# Fitting a nanobody to a DUF2442 domain

The chemical problem at this site was that greasy and charged groups lay side by side. The target, a DUF2442 domain-containing protein from Bacteroidota, presented aromatic and aliphatic side chains among acids, lysines and exposed loop backbone. A binder had to cover the nonpolar surface without stranding the polar groups.

Target sequence: MKNIIPYLKSATALPGYNLLVEFEDGIKGMIDLSAWKGKGVFQYWNDENNFKHFTITSDKKIEWNEDIDMDPDAFYLKLIGKTFEEYAGNKQLLRYSD

Starting nanobody (VHH): EVQLLESGGGLVQPGGSLRLSCAASGRLSGISIMAWFRQAPGKERELVSEILLPDNIYYADSVKGRFTISRDNSKNTLYLQMNSLKPEDTAVYYCNAVKRIGRDYYRYWGQGTLVTVSS

The predicted pose of the binder on its target:
């Protein structure tokens, strides 16, 4: 069995700086991002329309602008209640620098 | 490439406190998972704490209630506040970041910072 976090399938902005996310394995849930609003680059979200307009990139990240992106792997792990180490473990880790 | 540099280690008496810092440099896009590990002499490296989101934090049972992990998103800096230190906390502490590219995970380590708790 692969211990690779599934790709993000879809994301929908909800009121209060929440995202409803769904992963390719069917895991679905709500992620509250309100704690980020107004801090540094996230001042961009002070206009809620900016929060609502994002893309899912070809490498399956969520991107609002060139300064703001998020890796949905953290969302998946939160939804399933696992640490990265528990889910992926050292068996899944490849060390390629450069 | 991501480079991590730990600081803040040192010699401290039992019951004392230290604050470790991990400065991340280079391209951090795609890094969502950061952690502190430690390795005591003669032992395997073990996970101390992992942070995914500000409200999604793991602590090993041996440090829960005494250590606090945090991440400053504006400075790309990871912290570990260590209180009520015990001799068994003596170890080299390593900052860790995981970056995903496609279906591969890349793990980056700092060089480590030594914490010695000795009476």
């Amino acid at each position: 069995m692969k211990n690779i976090i599934p790709y993000l399938k879809s994301a929908t902005a909800l009121p209060g700086y929440n995202l409803l996310v769904e992963f390719e394995d069917g895991i679905k849930g709500m992620i509250d991002l309100s704690a980020w609003k107004g801090k540094g680059v996230f001042q961009y979200w002070n206009d809620e329309n900016n929060f609502k307009h994002f893309t899912i990139t070809s490498d399956k990240k969520i991107e609002w602008n060139e300064d703001i992106d998020m890796d949905p792997d953290a969302f998946y792990l939160k939804l399933i209640g696992k640490t990265f180490e528990e889910y992926a473990g050292n068996k899944q880790l490849l060390r390629y620098s450069d | 490439e991501v480079q991590l540099l730990e600081s803040g280690g040192g010699l401290v008496q039992p019951g004392g406190s230290l604050r470790l810092s991990c400065a991340a440099s280079g391209r951090l896009s795609g890094i969502s998972i950061m952690a502190w590990f430690r390795q005591a002499p003669g032992k395997e490296r073990e996970l101390v704490s992992e942070i995914l989101l500000p409200d999604n934090i793991y602590y090993a049972d041996s440090v829960k209630g005494r250590f606090t992990i945090s991440r400053d998103n504006s400075k790309n800096t990871l912290y570990l506040q260590m209180n009520s230190l015990k001799p068994e906390d003596t170890a080299v502490y390593y900052c860790n970041a995981v970056k995903r590219i496609g279906r591969d995970y890349y793990r980056y380590w700092g060089q480590g910072t030594l914490v010695t708790v000795s009476s």

Numbering runs sequentially along each chain and follows no antibody scheme. Every structure and effect described here is a computed prediction, untested by experiment. Each variant was made from, and compared with, the best design up to that point, called the parent. All mutations were in the binder.

## CDR3 and the CDR1 edge

The first mutation, p.Gly102Arg, replaced a glycine whose backbone hydrogen-bonded to target Tyr7. Predicted affinity was essentially unchanged, and the parent stayed. The arginine only grazed Tyr7, and binder Tyr105 lost contact with target Ile5, so neither interaction appeared decisive by itself.

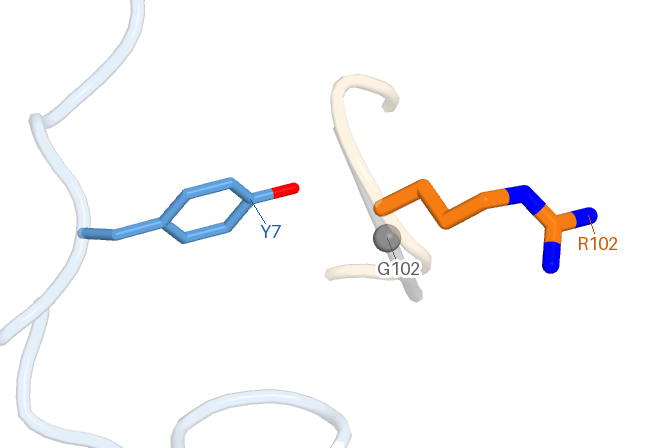
The p.Gly102Arg site beside target Tyr7, with the old residue in gray, the new one in orange and the target in blue. The close-ups each come from a single predicted structure, whose polar contacts are dashed; the text follows the consensus of the predictions, so the two can differ.

In CDR1, p.Ser32Ala removed the hydroxyl from a serine resting against target Asp71. The modelled interface was about as good as before, and the parent was kept. Alanine hardly reached Asp71, which suggested that this contact contributed little.

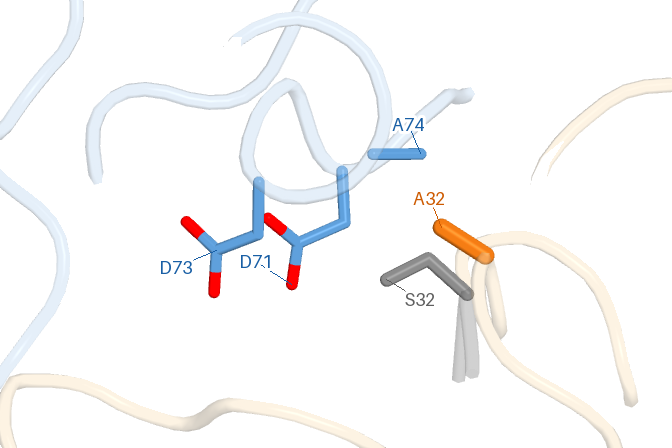
Mutation p.Ser32Ala near target Asp71, Asp73 and Ala74.

## CDR2 and the centre of the site

The variant p.Ser29His + p.Glu50His + p.Asn56Leu altered separate patches. Ser29 had hydrogen-bonded to target Asp69, and Asn56 had leaned on target Lys78. Glu50 had lain against target Thr83 and Phe84 while hydrogen-bonding to the backbone of Phe84 and Glu85.

This combination was predicted to diminish binding and was dropped. His29 found no stable partner, His50 kept only Thr83, and Leu56 touched target Ala74 and Lys78. The missing hydrogen bonds were a plausible cause, but no single mutation could be blamed.

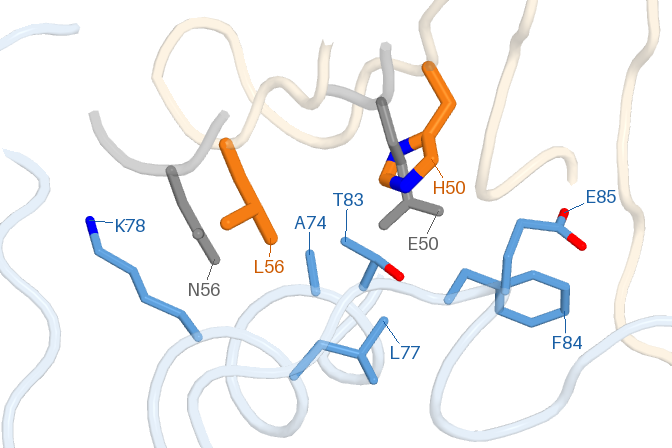
Mutations p.Glu50His + p.Asn56Leu among target Ala74, Lys78, Thr83, Phe84 and Glu85.

With p.Arg100Lys, one cation replaced another. The arginine had formed a salt bridge with target Asp73, hydrogen-bonded to the Ile5 backbone and lain against Tyr7. The variant was predicted to bind more weakly and was discarded. Lysine kept both polar interactions and added a backbone hydrogen bond to target Lys61, but lost Tyr7. Charge alone was apparently insufficient, perhaps because a flat guanidinium group suits an aromatic neighbour better than an ammonium group does.

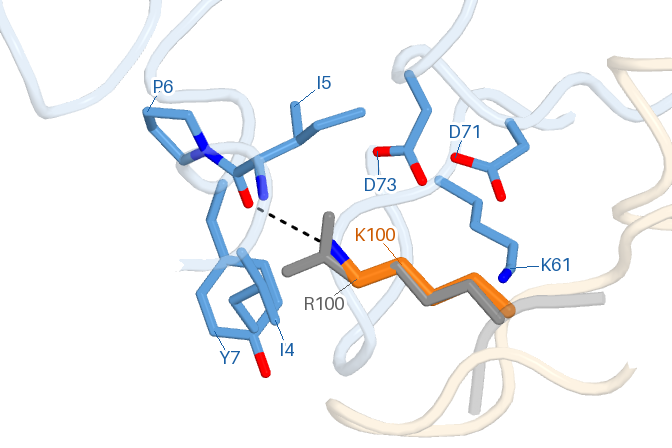
Mutation p.Arg100Lys with target Ile5, Tyr7, Lys61 and Asp73.

Next, p.Asn56Phe was tried alone, replacing the small amide that touched only target Lys78. It was expected to enhance affinity and became the parent. The ring spread across target Leu77, Lys78, Gly81 and Lys82. Much of a lysine side chain is hydrocarbon, so this seemingly charged patch probably offered a nonpolar shelf that asparagine had left uncovered.

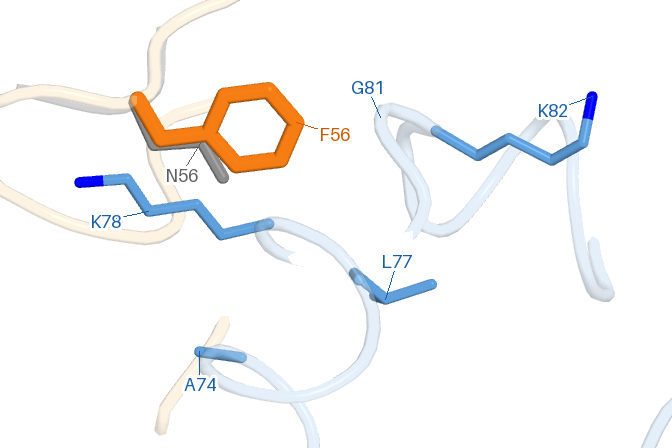
Mutation p.Asn56Phe beside target Leu77, Lys78, Gly81 and Lys82.

In this parent, binder Arg103 merely brushed target Ile4 and Tyr7. Exchanging it through p.Arg103Pro left predicted binding about level, and the mutation was not retained. Proline made the same faint contacts, suggesting that the positive charge was dispensable and a stiffer backbone was tolerated.

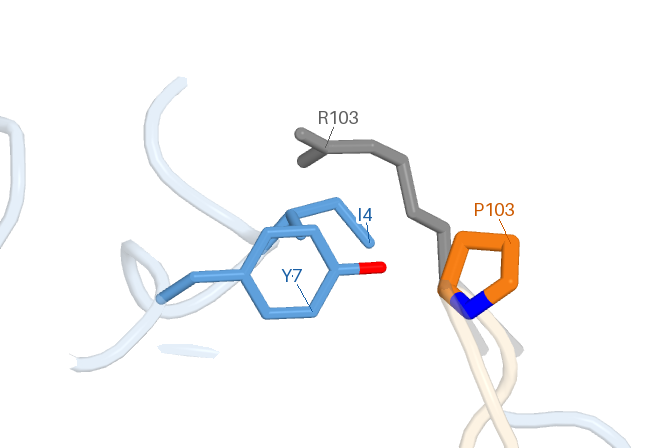
Mutation p.Arg103Pro next to target Ile4 and Tyr7.

The mutation p.Phe56Glu put an acid in place of the ring covering target Leu77, Lys78, Gly81 and Lys82. Predicted affinity decreased, so phenylalanine stayed. Glutamate did form a salt bridge with Lys78, but it gave up the rest of the shelf. An exposed ion pair competes with water, and this one probably could not repay the lost burial.

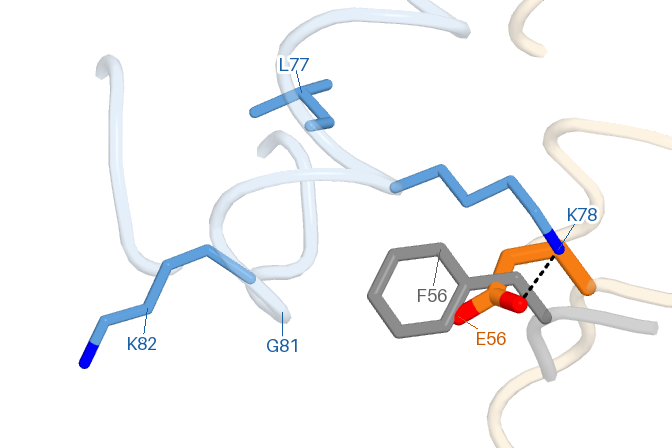
Mutation p.Phe56Glu with target Leu77, Lys78, Gly81 and Lys82.

## The CDR3 loop and its CDR2 neighbours

The variant p.Gly102Tyr + p.Asp104Asn + p.Tyr106Arg reworked CDR3, where Gly102 had skimmed target Tyr7, and Asp104 and Tyr106 had both touched target Leu94. The modelled interface improved, and all three mutations were carried forward.

The new contacts did not readily explain the gain. Tyr102 only grazed target Tyr7 and Asp59, while Asn104 and Arg106 had no lasting partners. Elsewhere, binder Ile33 reached target Ala74, and binder Tyr105 reached target Ala88. The loop may have settled better, or its more positive charge may have suited the acidic surface, but the credit belonged to the set.

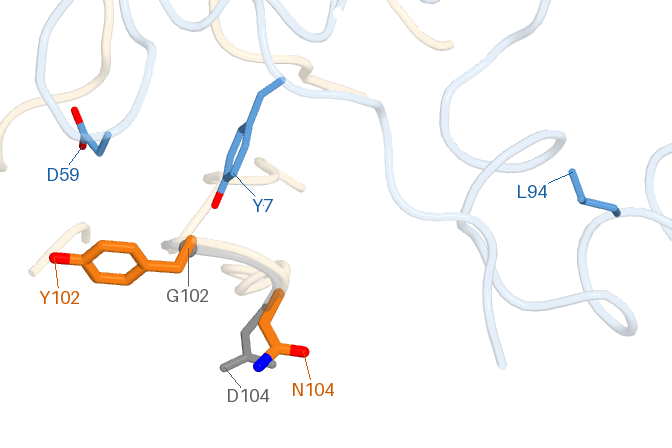
Mutations p.Gly102Tyr + p.Asp104Asn with target Tyr7, Asp59 and Leu94.

Then p.Arg100Ile replaced an arginine that contacted target Tyr7, paired with Asp73 and hydrogen-bonded to the Ile5 backbone, while its own backbone bonded to Lys61 and Asp71. This was expected to reduce affinity and was rejected. Isoleucine touched target Asp73 and Phe84 but made none of those polar interactions. Taken with the lysine result, this suggested that the site needed arginine's charge and shape together.

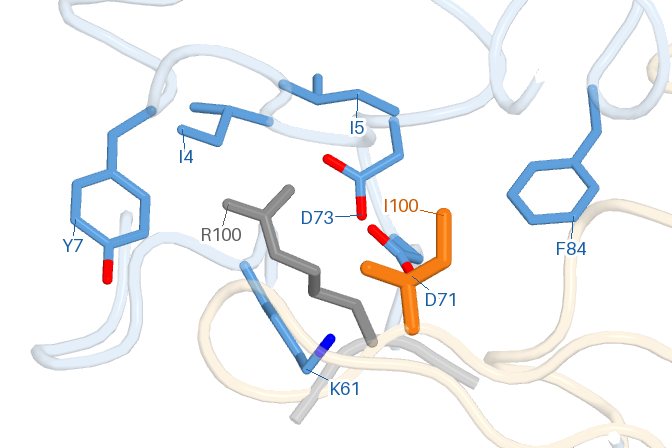
Mutation p.Arg100Ile among target Ile5, Tyr7, Asp73 and Phe84.

A shorter acid, p.Phe56Asp, was tried on the shelf running from target Leu77 to Lys82. The variant was predicted to bind more weakly, leaving the parent in place. Aspartate touched only Lys78, without a salt bridge, and several CDR1 contacts rearranged. As with glutamate, lost nonpolar cover was the likely cost.

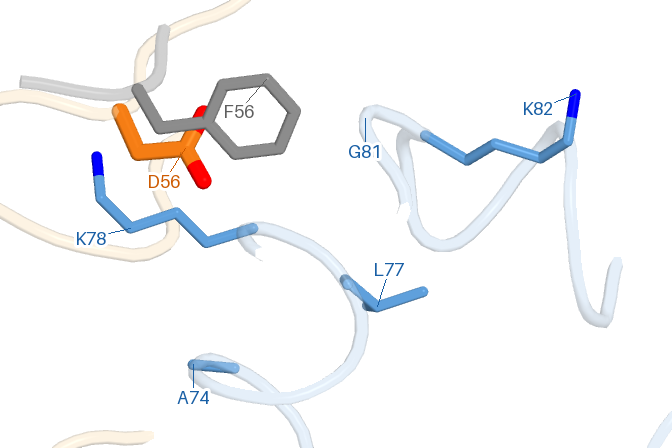
Mutation p.Phe56Asp beside target Leu77, Lys78, Gly81 and Lys82.

At the CDR3 tip, p.Tyr102Arg removed a ring in marginal contact with target Tyr7 and Asp59. Predicted affinity held steady, and tyrosine was kept. The backbone of Arg102 hydrogen-bonded to Tyr7. Since arginine had now matched both glycine and tyrosine, the tyrosine alone was unlikely to explain the earlier CDR3 gain.

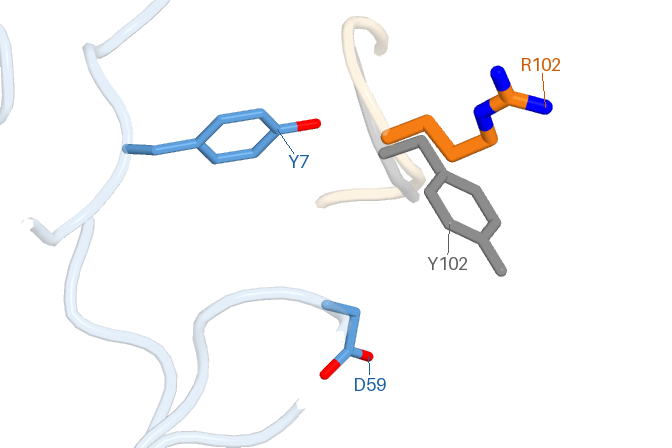
Mutation p.Tyr102Arg near target Tyr7 and Asp59.

The mutation p.Glu50Gly deleted the side chain that lay against target Thr83 and Phe84 and hydrogen-bonded to the backbone of Phe84 and Glu85, close to Glu85's own negative charge. The modelled interface deteriorated sharply, and the variant was discarded. Glycine made no persistent contact, the nanobody shifted on the target, and CDR1 lost contacts with target Trp36, Asp69 and Met70.

Backbone NH groups at the start of a helix are good partners for a carboxylate. Glu50 probably anchored the binder in this way, outweighing the nearby like charge. The earlier variant containing His50 had lost the same hydrogen bonds.

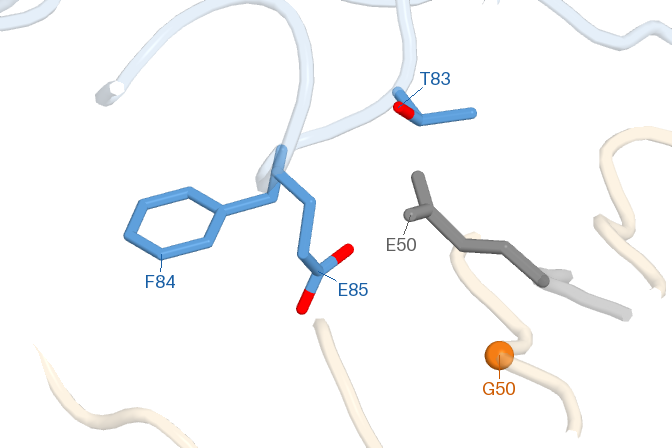
Mutation p.Glu50Gly opposite target Thr83, Phe84 and Glu85.

## CDR1 and the target's acidic loop

Binder Gly30 shared a backbone-to-backbone hydrogen bond with target Asp69, and p.Gly30Ala gave it a methyl group. Predicted binding was little altered, so the parent remained. Alanine preserved the bond and touched target Phe42, while binder Ile31 gained a backbone bond with target Asp71. There seemed to be room for a methyl but no clear reward.

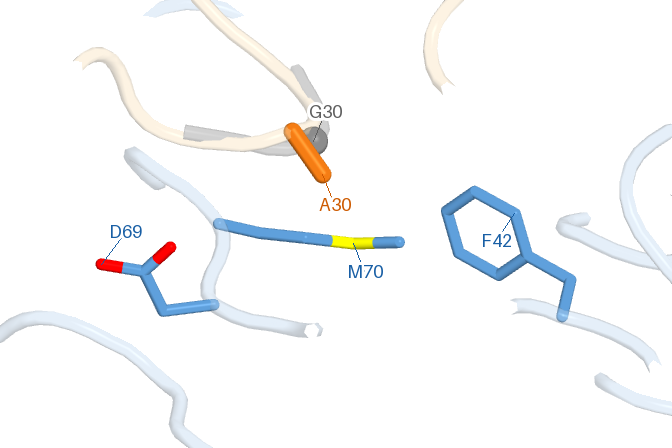
Mutation p.Gly30Ala with target Phe42, Asp69 and Met70.

In p.Ser29Ala + p.Leu52Pro + p.Tyr102Phe, the outgoing serine had touched target Met70, the leucine had touched Leu77, and the tyrosine had brushed Tyr7 and Asp59. The modelled interface neither improved nor deteriorated appreciably, and the set was not adopted. Ala29 contacted target Asp69 and Met70, Pro52 met Ala74, and Phe102 rested on Asp59. Binder Ile33 took over the contact with Leu77. These positions looked adaptable, although opposing effects could have cancelled.

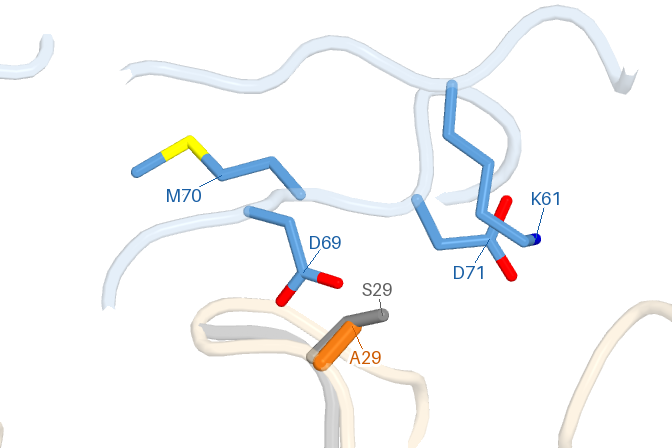
Mutation p.Ser29Ala near target Asp69, Met70 and Asp71.

## CDR3 against the target's N-terminal segment

The truncation p.Tyr105Ala removed a ring that contacted target Ile4, Ile5, Phe84 and Ala88, along with a hydrogen bond to the Ile5 backbone. It was predicted to diminish binding and was dropped. Alanine reached only target Leu93, and new contacts from binder Arg107 to target Phe84 and Gly89 did not compensate. Tyrosine probably suited this spot because it could both fill nonpolar space and satisfy a backbone group.

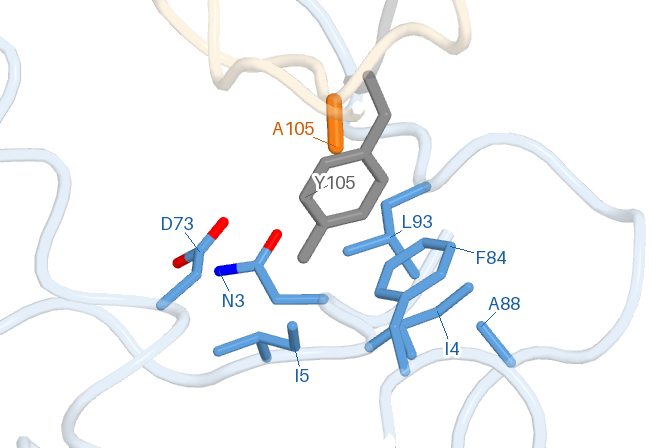
Mutation p.Tyr105Ala among target Ile4, Ile5, Phe84, Ala88 and Leu93.

By this stage binder Arg103 lay against target Tyr7, and p.Arg103Gly removed its side chain. Predicted affinity fell, so arginine stayed. Glycine scarcely touched Tyr7, and binder Ile33 lost target Ala74. Because proline had been tolerated in an earlier parent, added loop flexibility may have mattered more than the missing charge.

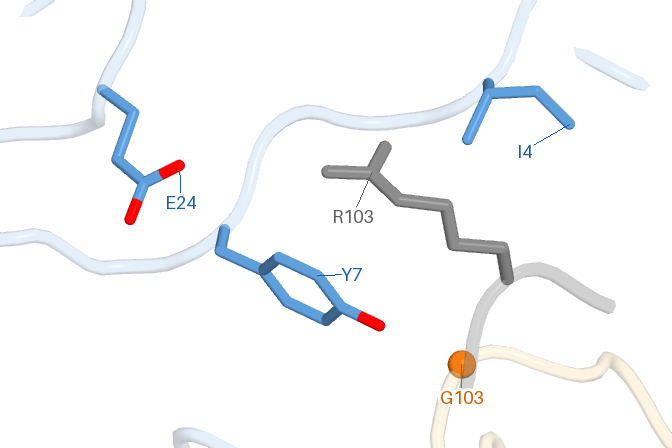
Mutation p.Arg103Gly near target Ile4, Tyr7 and Glu24.

## The CDR1 and CDR2 flanks

With p.Ile31Ser, a small polar residue replaced a binder isoleucine nestled against target Trp36, Met70 and Phe75. The variant was predicted to bind more tightly and became the parent. Serine gave up Trp36 but kept Met70 and Phe75, and it hydrogen-bonded to the backbone of target Asp71. Binder Ile33 also gained contact with target Asp73. Satisfying a backbone group, perhaps with less crowding, seemed worth more here than hydrophobic bulk.

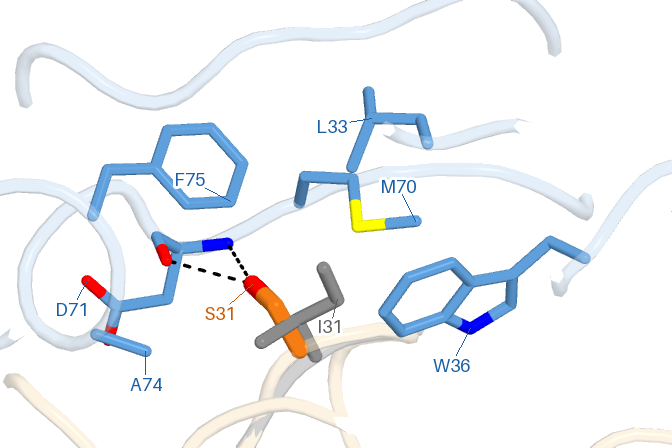
Mutation p.Ile31Ser with target Trp36, Met70, Asp71 and Phe75.

The mutation p.Arg27Gln neutralized a residue that formed a salt bridge with target Asp69, touched Asp67 and hydrogen-bonded to the Glu66 backbone. Predicted affinity barely moved, and the parent was retained. Glutamine held no steady contact, and binder Ser29 lost its bond to the Asp69 backbone. These peripheral interactions were presumably exposed enough for water to replace them cheaply.

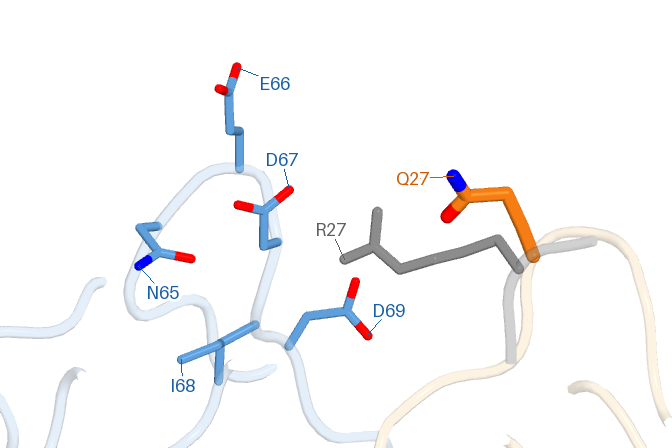
Mutation p.Arg27Gln beside target Glu66, Asp67 and Asp69.

A neutral amide, p.Phe56Gln, replaced the ring lying over target Leu77, Lys78, Gly81 and Lys82. It was expected to reduce affinity and was not kept. Glutamine touched only Lys78, and binder Ser31 and Ile33 also lost contacts. The trouble with the acids was therefore unlikely to be charge alone, since every polar residue tried here left most of the shelf bare.

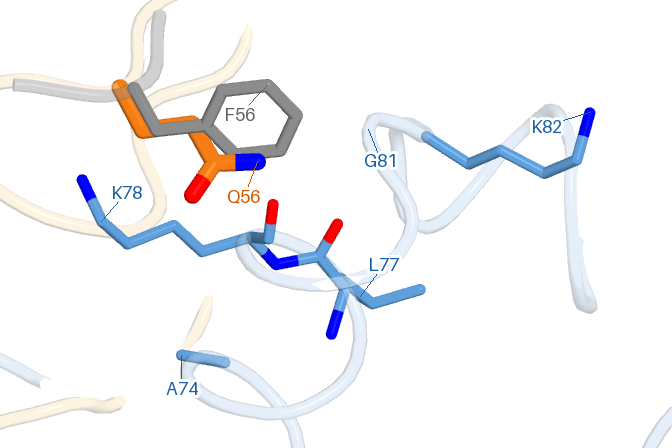
Mutation p.Phe56Gln with target Leu77, Lys78, Gly81 and Lys82.

## The whole interface

The best design carried p.Ile31Ser + p.Asn56Phe + p.Gly102Tyr + p.Asp104Asn + p.Tyr106Arg. It was predicted to bind far more tightly than the starting nanobody, and its interface was modelled with confidence.

Final sequence: EVQLLESGGGLVQPGGSLRLSCAASGRLSGSSIMAWFRQAPGKERELVSEILLPDFIYYADSVKGRFTISRDNSKNTLYLQMNSLKPEDTAVYYCNAVKRIYRNYRRYWGQGTLVTVSS

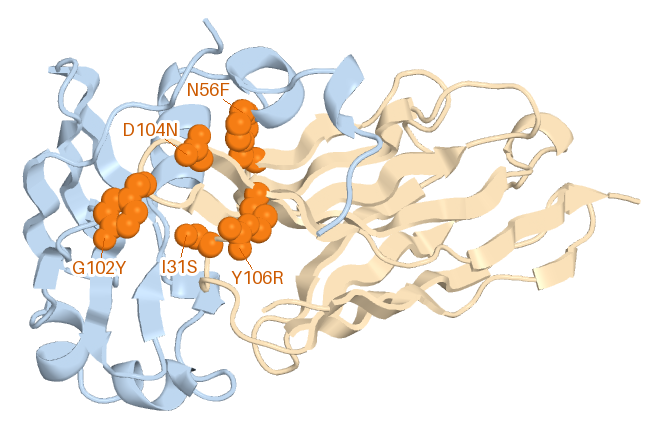
The final complex, with the target in pale blue, the binder in pale orange and side chains that differ from the start as orange spheres.

The predictions favored a binder that paired the target's exposed backbone and covered the nonpolar surface beside it. That meant glutamate at binder position 50 for the backbone of target Phe84 and Glu85, arginine at 100 for target Ile5, Tyr7 and Asp73, and tyrosine at 105 between target Ile5 and Phe84. Position 56 did best with an aromatic ring over the shelf around target Lys78, and position 31 with a small hydrogen-bonding side chain near the target's Asp71 backbone. The CDR3 mutations at 102, 104 and 106 were supported only as a group.

Binder positions 27, 30, 32 and 102 tolerated the substitutions tried. The predictions argued against stripping the side chains at 50 or 105, swapping Arg100 even for lysine, placing glycine at 103, or trading the ring at 56 for a polar residue, even one that gained a salt bridge.